Editing a minibinder against a Paenibacillus DinB-like protein

The target is a DinB-like domain-containing protein from Paenibacillus.

Target sequence: MAIKTQLQQLIANYRSGGEALAEAVRGLNEGELLHHRLPEKWSIKQIAIHLADAELAVSFRVRNILSENSPPLQVFEQDNWTNTLDYEALDLEAALQRFQLLRAANSELLERLNEEAWTRTGEHPENGLITLEGLIAGQIAHLQGHIEQIDVSLQDYRSR

Starting binder: MDDDDDLDDDDAIQERPFEQFADYMLERYLERRRESGGGGDDDEEVEIFFQQIFYFFIYFDFRR

Structure prediction before any mutation:
Amino acid sequence: MAIKTQLQQLIANYRSGGEALAEAVRGLNEGELLHHRLPEKWSIKQIAIHLADAELAVSFRVRNILSENSPPLQVFEQDNWTNTLDYEALDLEAALQRFQLLRAANSELLERLNEEAWTRTGEHPENGLITLEGLIAGQIAHLQGHIEQIDVSLQDYRSR
Amino acid sequence: MDDDDDLDDDDAIQERPFEQFADYMLERYLERRRESGGGGDDDEEVEIFFQQIFYFFIYFDFRR
């Protein structure tokens, strides 16, 4: 069944994110990847791996929202994950592949949904109800913000 | 003078994704409202709309 054009565009924008992240970091050398623009800022590598790990949470949330009645949504502390799991020591290429795979797998589910499914909710423990549409729109904007962050850090490295 | 010159990079990185999300969700909320003609369900839709705005604002922190 055909869904509204806005939802078709939302899915297309979400799906394209896997390639957008990979393109943003393609060909960067170790100096660029490990550059911290300021001591308190993440490196480009930390940002990319954060996106891949955040997508694990998105994947659970998508499946739980679709299969349960307004389930509680998992939360995580992104700084704790970044530091405790030592993202700079991880394999970037493996993380990029994981991000792309999760975006593709999630998009496969989303493309089959009728319009009513997009109004289904989950409950965030601090913020209340989040619709599936809000979750996906939020992740699109989340990725775009981090890509801007990567671009700024790269320009800073290259200007030194 | 360009208006963007008044924002540093960190402020713009934080604000732009929020504005993009909020603008999208507002347009979708208004569209649904026009389709429904305004009814009792609108109170729940308004609350869910604002909860999602706060979700994004609180949970997507680009300052790191």

All structures and effects on binding below are a model's informed guesses, computed rather than measured.

1. Y59N/R64K leaves predicted affinity about the same, so the starting binder remains the running best. In the binder's second helix, N59 hydrogen-bonds to target H124, where tyrosine reached E126. At the binder's tail, lysine keeps arginine's positive charge, its salt bridge to target D79 and its packing against W42.

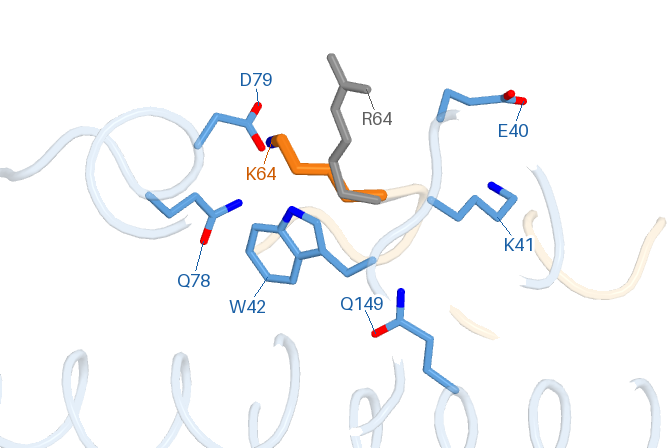
R64K near target W42, D79 and Q149, with the old side chain gray, the new one orange and target residues blue. Only one of the repeated predictions is pictured each time, with dashes for its possible hydrogen bonds; the text follows the consensus of the predictions, so the two can differ.

2. P17M is predicted to strengthen binding and becomes the running best. Proline in the binder's first helix rested on target A141 and G145; methionine keeps both and also reaches Q144. Alanine and glycine leave room on a helix surface, which a longer, flexible side chain plausibly fills better. Removing proline may also steady the binder's helix.

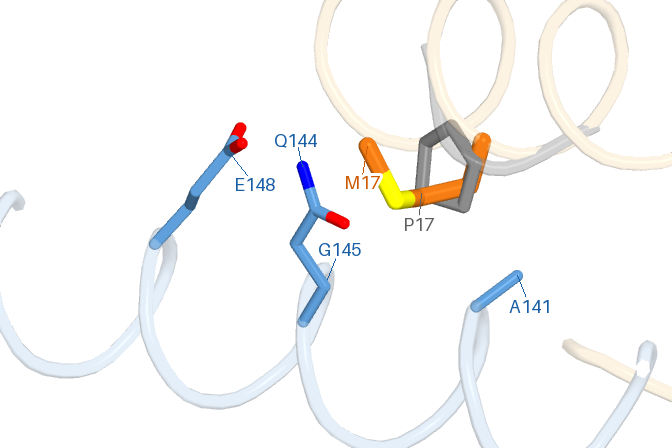
P17M beside target A141, Q144 and G145.

3. With E35K/Q52N/R63T, the modelled interface is no better or worse, and the edits are dropped. Reversing the charge at binder position 35, in the first helix, trades a salt bridge with target K4 for packing on I3. N52, in the second helix, preserves both hydrogen bonds to target T131 but loses contact with I130. In the tail, T63 still bonds to target K41 through its backbone.

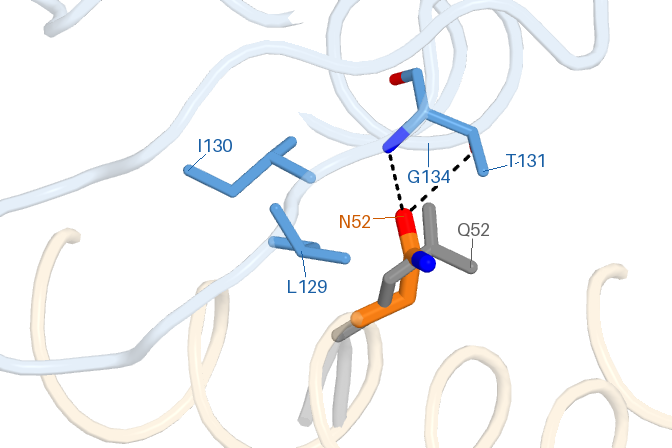
Q52N with target I130 and T131.

4. Predicted affinity increases with F21Y/Q51N, and both edits are carried forward. In the first helix, tyrosine covers target G134, A137 and G138 as phenylalanine did, and adds a hydrogen bond to the backbone of G134. In the second, the shorter amide of N51 bonds to the backbone of both target N127 and L129, where glutamine bonded only to L129. Either new bond could account for the gain.

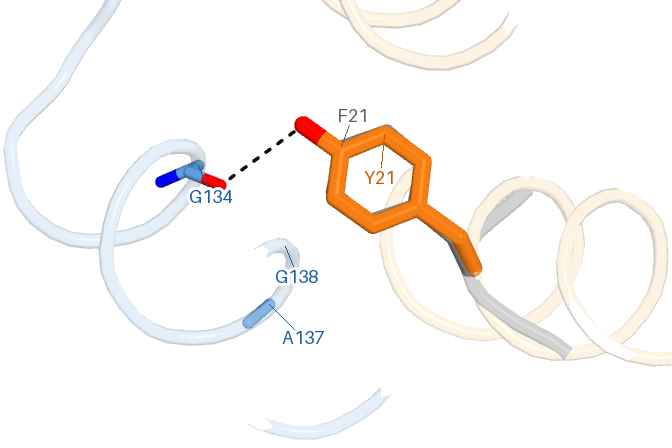
F21Y against target G134, A137 and G138.

5. The modelled interface improves with Q52N/F54A/Y59N, making this mutant the running best. All three edits lie in the second helix. N52 retains the hydrogen bonds to target T131, and position 54 only grazes target N127 before and after. N59 gives up target H124 and E126 for a hydrogen bond to N127 and another, through its own backbone, to Q78. Both asparagines appeared earlier in neutral mutants, so the gain may come from F54A or from the combination; the contacts do not settle it.

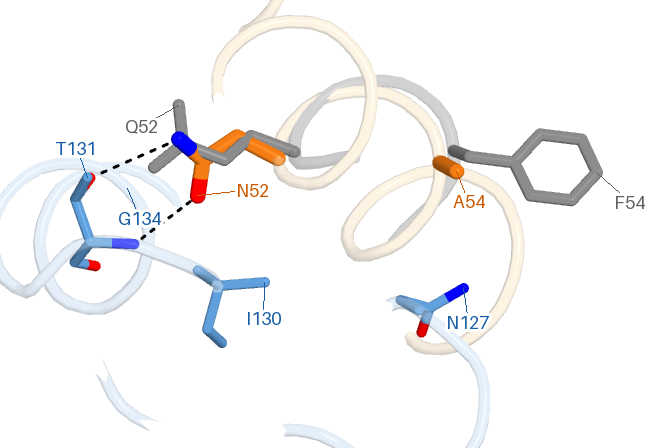
Q52N and F54A near target N127, I130 and T131.

6. Y55F makes little difference to predicted affinity and is not kept. Removing the hydroxyl from this second-helix residue breaks a hydrogen bond to target R61, while the ring stays against H124, N127, I130 and L135. The packing appears to matter more than the bond.

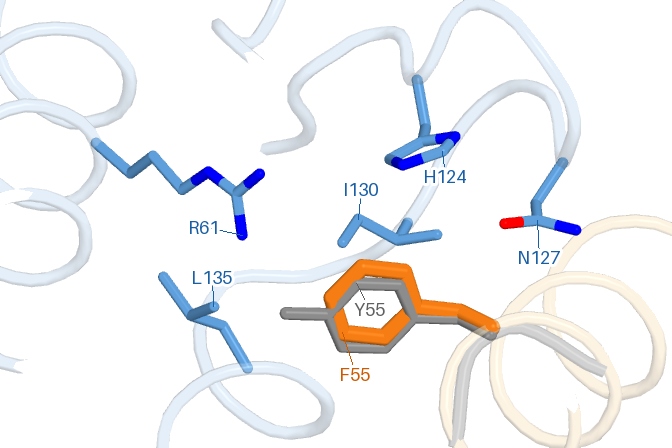
Y55F among target R61, H124, N127, I130 and L135.

7. R28A/N52Q/Y55L is predicted to weaken binding sharply and is discarded. Alanine strips the first helix of a salt bridge to target E133 and most of its contact with Q6 and L7. Leucine at 55 loses target L135 along with the R61 bond, while Q52 still bonds to T131. Elsewhere, binder Y21 loses its bond to G134. Since the running best once carried Q52, and the R61 bond seems dispensable, the missing arginine and aromatic ring are the likelier causes.

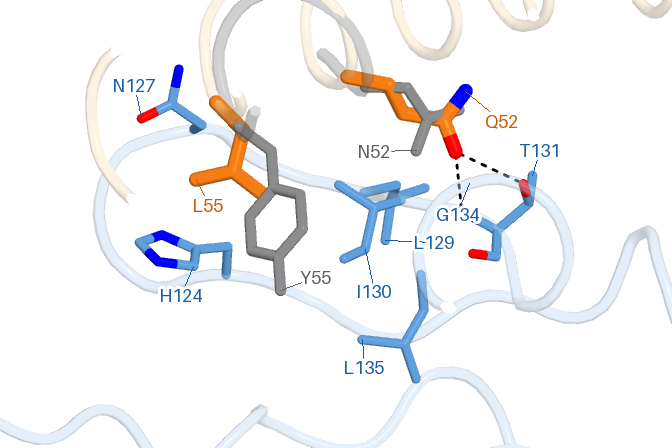
Y55L and N52Q near target H124, I130, T131 and L135.

8. Q20H/E31D/I58T has no clear effect on predicted binding, and the running best stands. In the first helix, histidine loses glutamine's hydrogen bond to target Q144, and the shorter D31 keeps a bond to Q6 but no longer pairs with K4. In the second, T58 bonds to target N127, which isoleucine only brushed. These changes may cancel, or each may be minor.

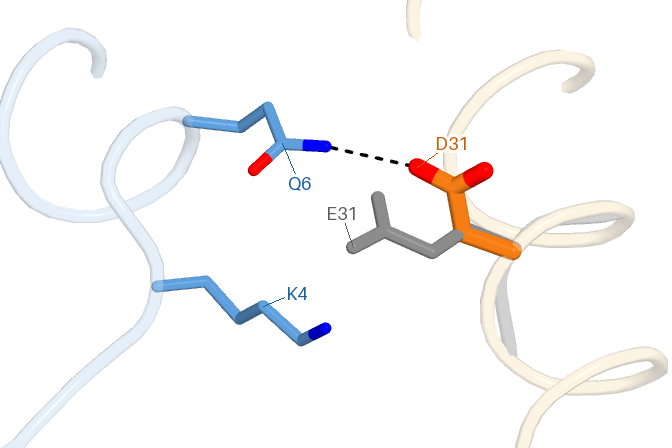
E31D beside target K4 and Q6.

9. Predicted affinity holds steady with Y55F/R63T, and neither edit is adopted. Phenylalanine again keeps the ring's packing without the bond to target R61. Binder position 63 holds target K41 through its backbone, which threonine supplies as readily as arginine.

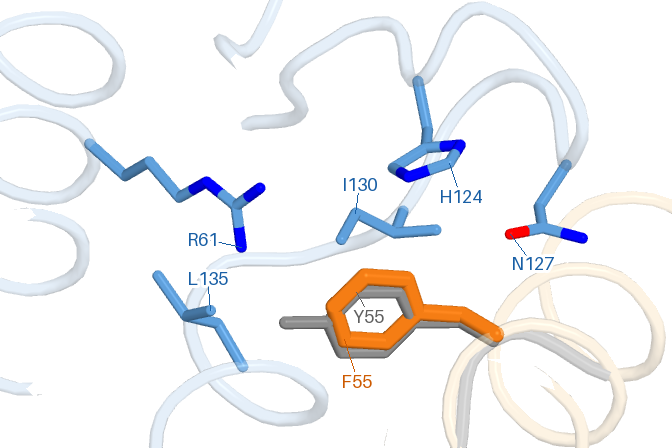
Y55F with target R61, H124, I130 and L135.

10. Q20K/R64K leaves the modelled interface on a par with the running best and is set aside. Lysine at 20 can donate a hydrogen bond, and it takes over glutamine's link to target Q144. K64 preserves the salt bridge to target D79 and the packing on W42, and gains a backbone bond to Q149.

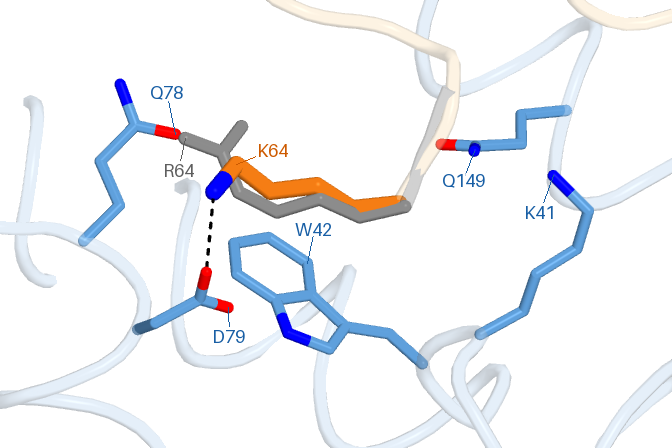
R64K near target W42, D79 and Q149.

11. The modelled interface deteriorates with I13L/N51F, so the running best stays. In the first helix, leucine still touches target E148 and Q149 but loses G145. Phenylalanine at 51 lies against target N127, G128 and L129, yet its ring cannot replace asparagine's two hydrogen bonds to their backbone. Binder N52 and Y55 also lose some packing. Covering polar backbone groups without bonding to them is a plausible cost, though I13L may contribute.

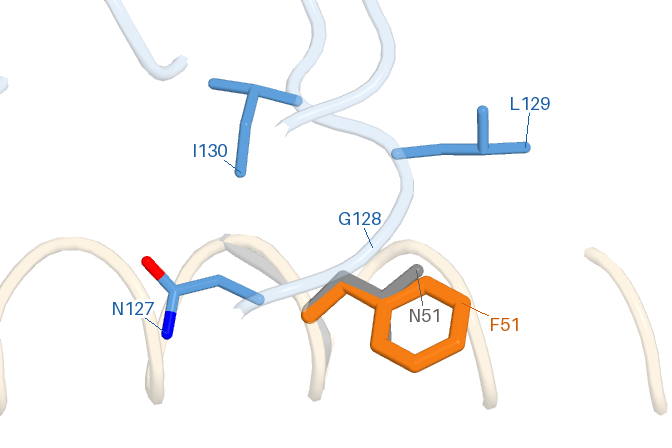
N51F against target N127, G128 and L129.

12. R64K alone leaves predicted affinity essentially unchanged and is not retained. The binder's last residue still packs on target W42 and pairs with D79, and it adds a backbone bond to Q149 as binder F62 loses its packing there. Either positive side chain seems to suit this spot.

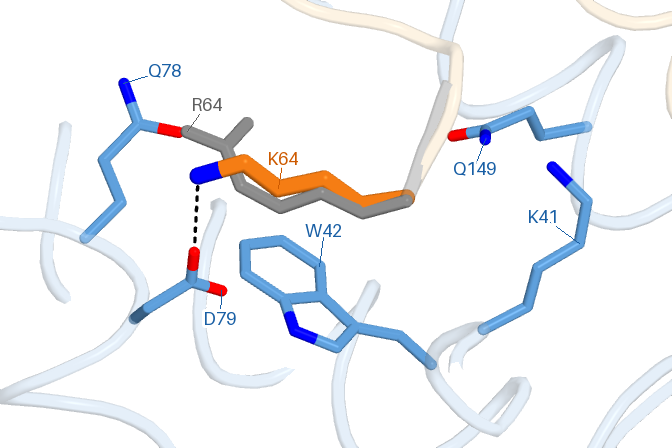
R64K with target W42, D79 and Q149.

13. Y55F/F60Y neither strengthens nor weakens predicted binding and is passed over. Position 55 loses its bond to target R61 as before. Just past the second helix, Y60 keeps phenylalanine's contacts with target G138, Q139 and H142 and adds a hydrogen bond to Q139. A new bond need not pay off, perhaps because its partners must give up bonds to water.

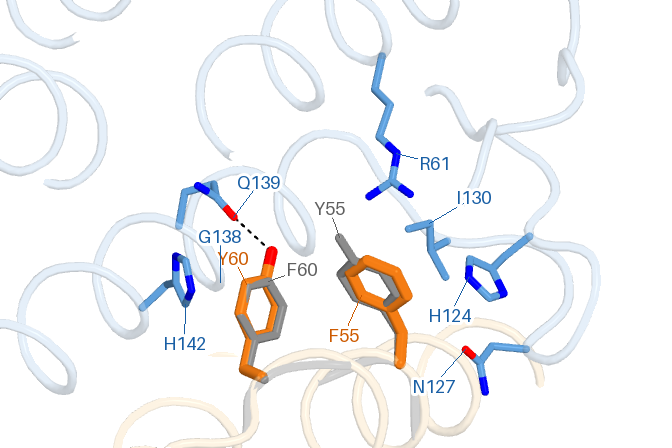
Y55F and F60Y near target R61, I130, Q139 and H142.

14. Predicted affinity decreases steeply with E35Y/F56L/D61W, and the mutant is rejected. Y35 loses the salt bridge to target K4, and W61, in the tail, finds no stable partner where aspartate grazed H146. In the second helix, L56 touches target G138 and A141 just as phenylalanine did. The K4 bridge was also lost in neutral mutant 3, so the contacts explain little. Leucine may cover this flat patch less fully than a ring, or the bulky additions may be disruptive.

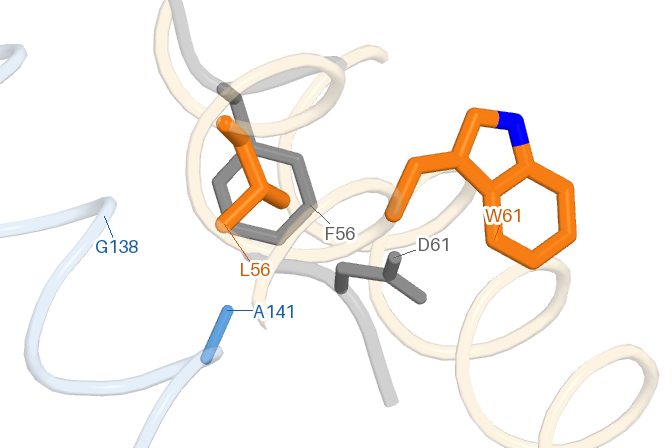
F56L and D61W, shown with target G138 and A141.

15. With I13V/N51D/I58T, the modelled interface is about as good as the running best, which stays in place. The smaller V13 keeps target G145 and E148 but loses Q149. D51 retains the backbone bond to target L129 and gives up the one to N127, while T58 bonds to N127. Set beside mutant 11, this suggests that position 51 suits a polar group able to bond to the target's backbone.

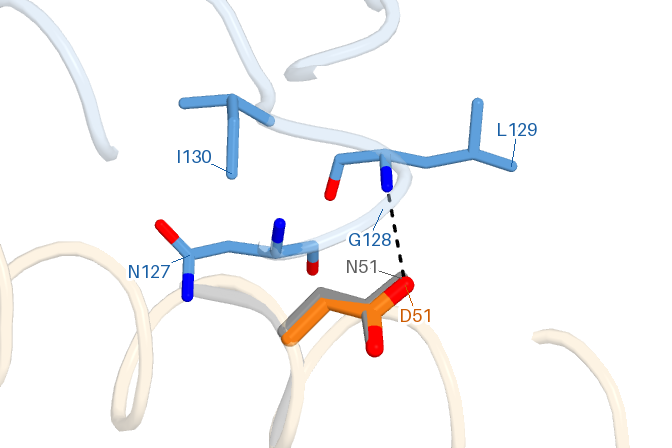
N51D beside target N127, G128 and L129.

16. R63T by itself has no appreciable effect on predicted binding and is left out. The tail's backbone bond to target K41 survives, supporting the idea that the long, charged side chain contributes little here.

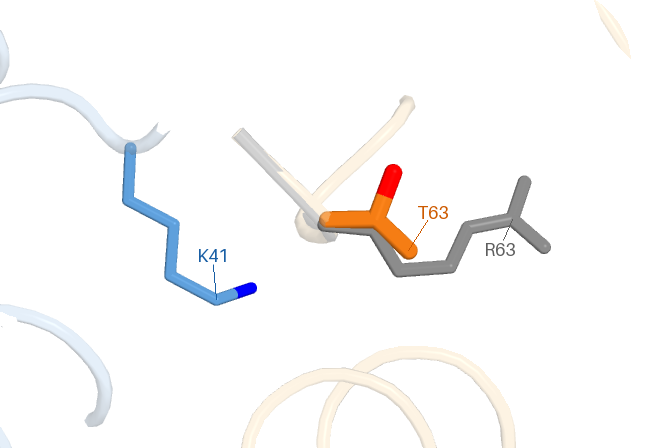
R63T next to target K41.

17. F60T/D61T leaves predicted affinity roughly level and is not carried forward. T60 still touches target H142 but loses G138 and Q139, while T61 only skims Q78 and H146. This part of the tail seems to tolerate small polar residues despite the reduced packing.

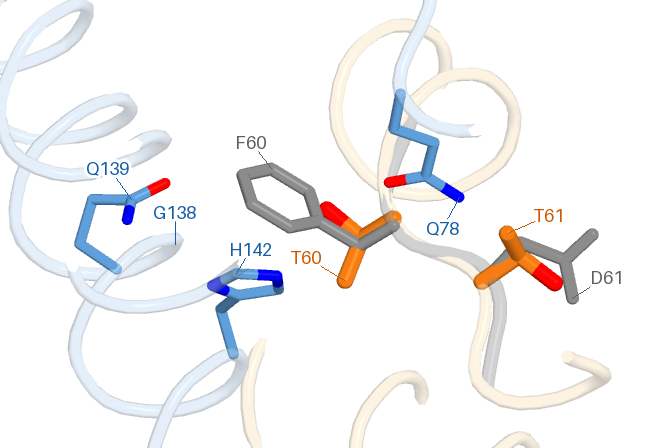
F60T and D61T near target Q78, G138, Q139 and H142.

The best design overall is mutant 5, which carries P17M/F21Y/Q51N/Q52N/F54A/Y59N relative to the start. It is predicted to bind far more strongly than the starting binder, and its interface is modelled with confidence.

Final binder: MDDDDDLDDDDAIQERMFEQYADYMLERYLERRRESGGGGDDDEEVEIFFNNIAYFFINFDFRR

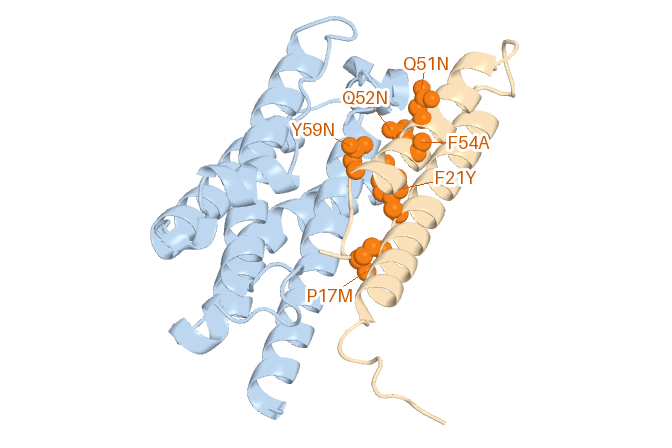
The final complex, with the target pale blue, the binder pale orange and side chains that differ from the start as orange spheres.

The predictions favor a binder that covers the small residues of the target's helix, from G134 to G145, with sizeable side chains: methionine at binder position 17, tyrosine at 21 and phenylalanine at 56. Only the methionine's benefit was shown in isolation. Along target N127 to T131, they favor polar groups that bond to the backbone, with asparagine at binder 51 and 52, plus an aromatic ring at 55, with or without a hydroxyl. The best design also has a small residue at 54 and asparagine at 59.

At the edges, the modelled interface pairs binder R28 with target E133, and arginine or lysine at 64 with target D79. Binder Y24 and F62 also pack extensively but were never varied, while positions 20, 58, 60 and 63 accept the substitutions tried. The predictions argue against shortening R28, replacing the rings at 55 or 56 with leucine, and putting bulky aromatics at 35, 51 or 61, although each warning comes from a mutant with several edits.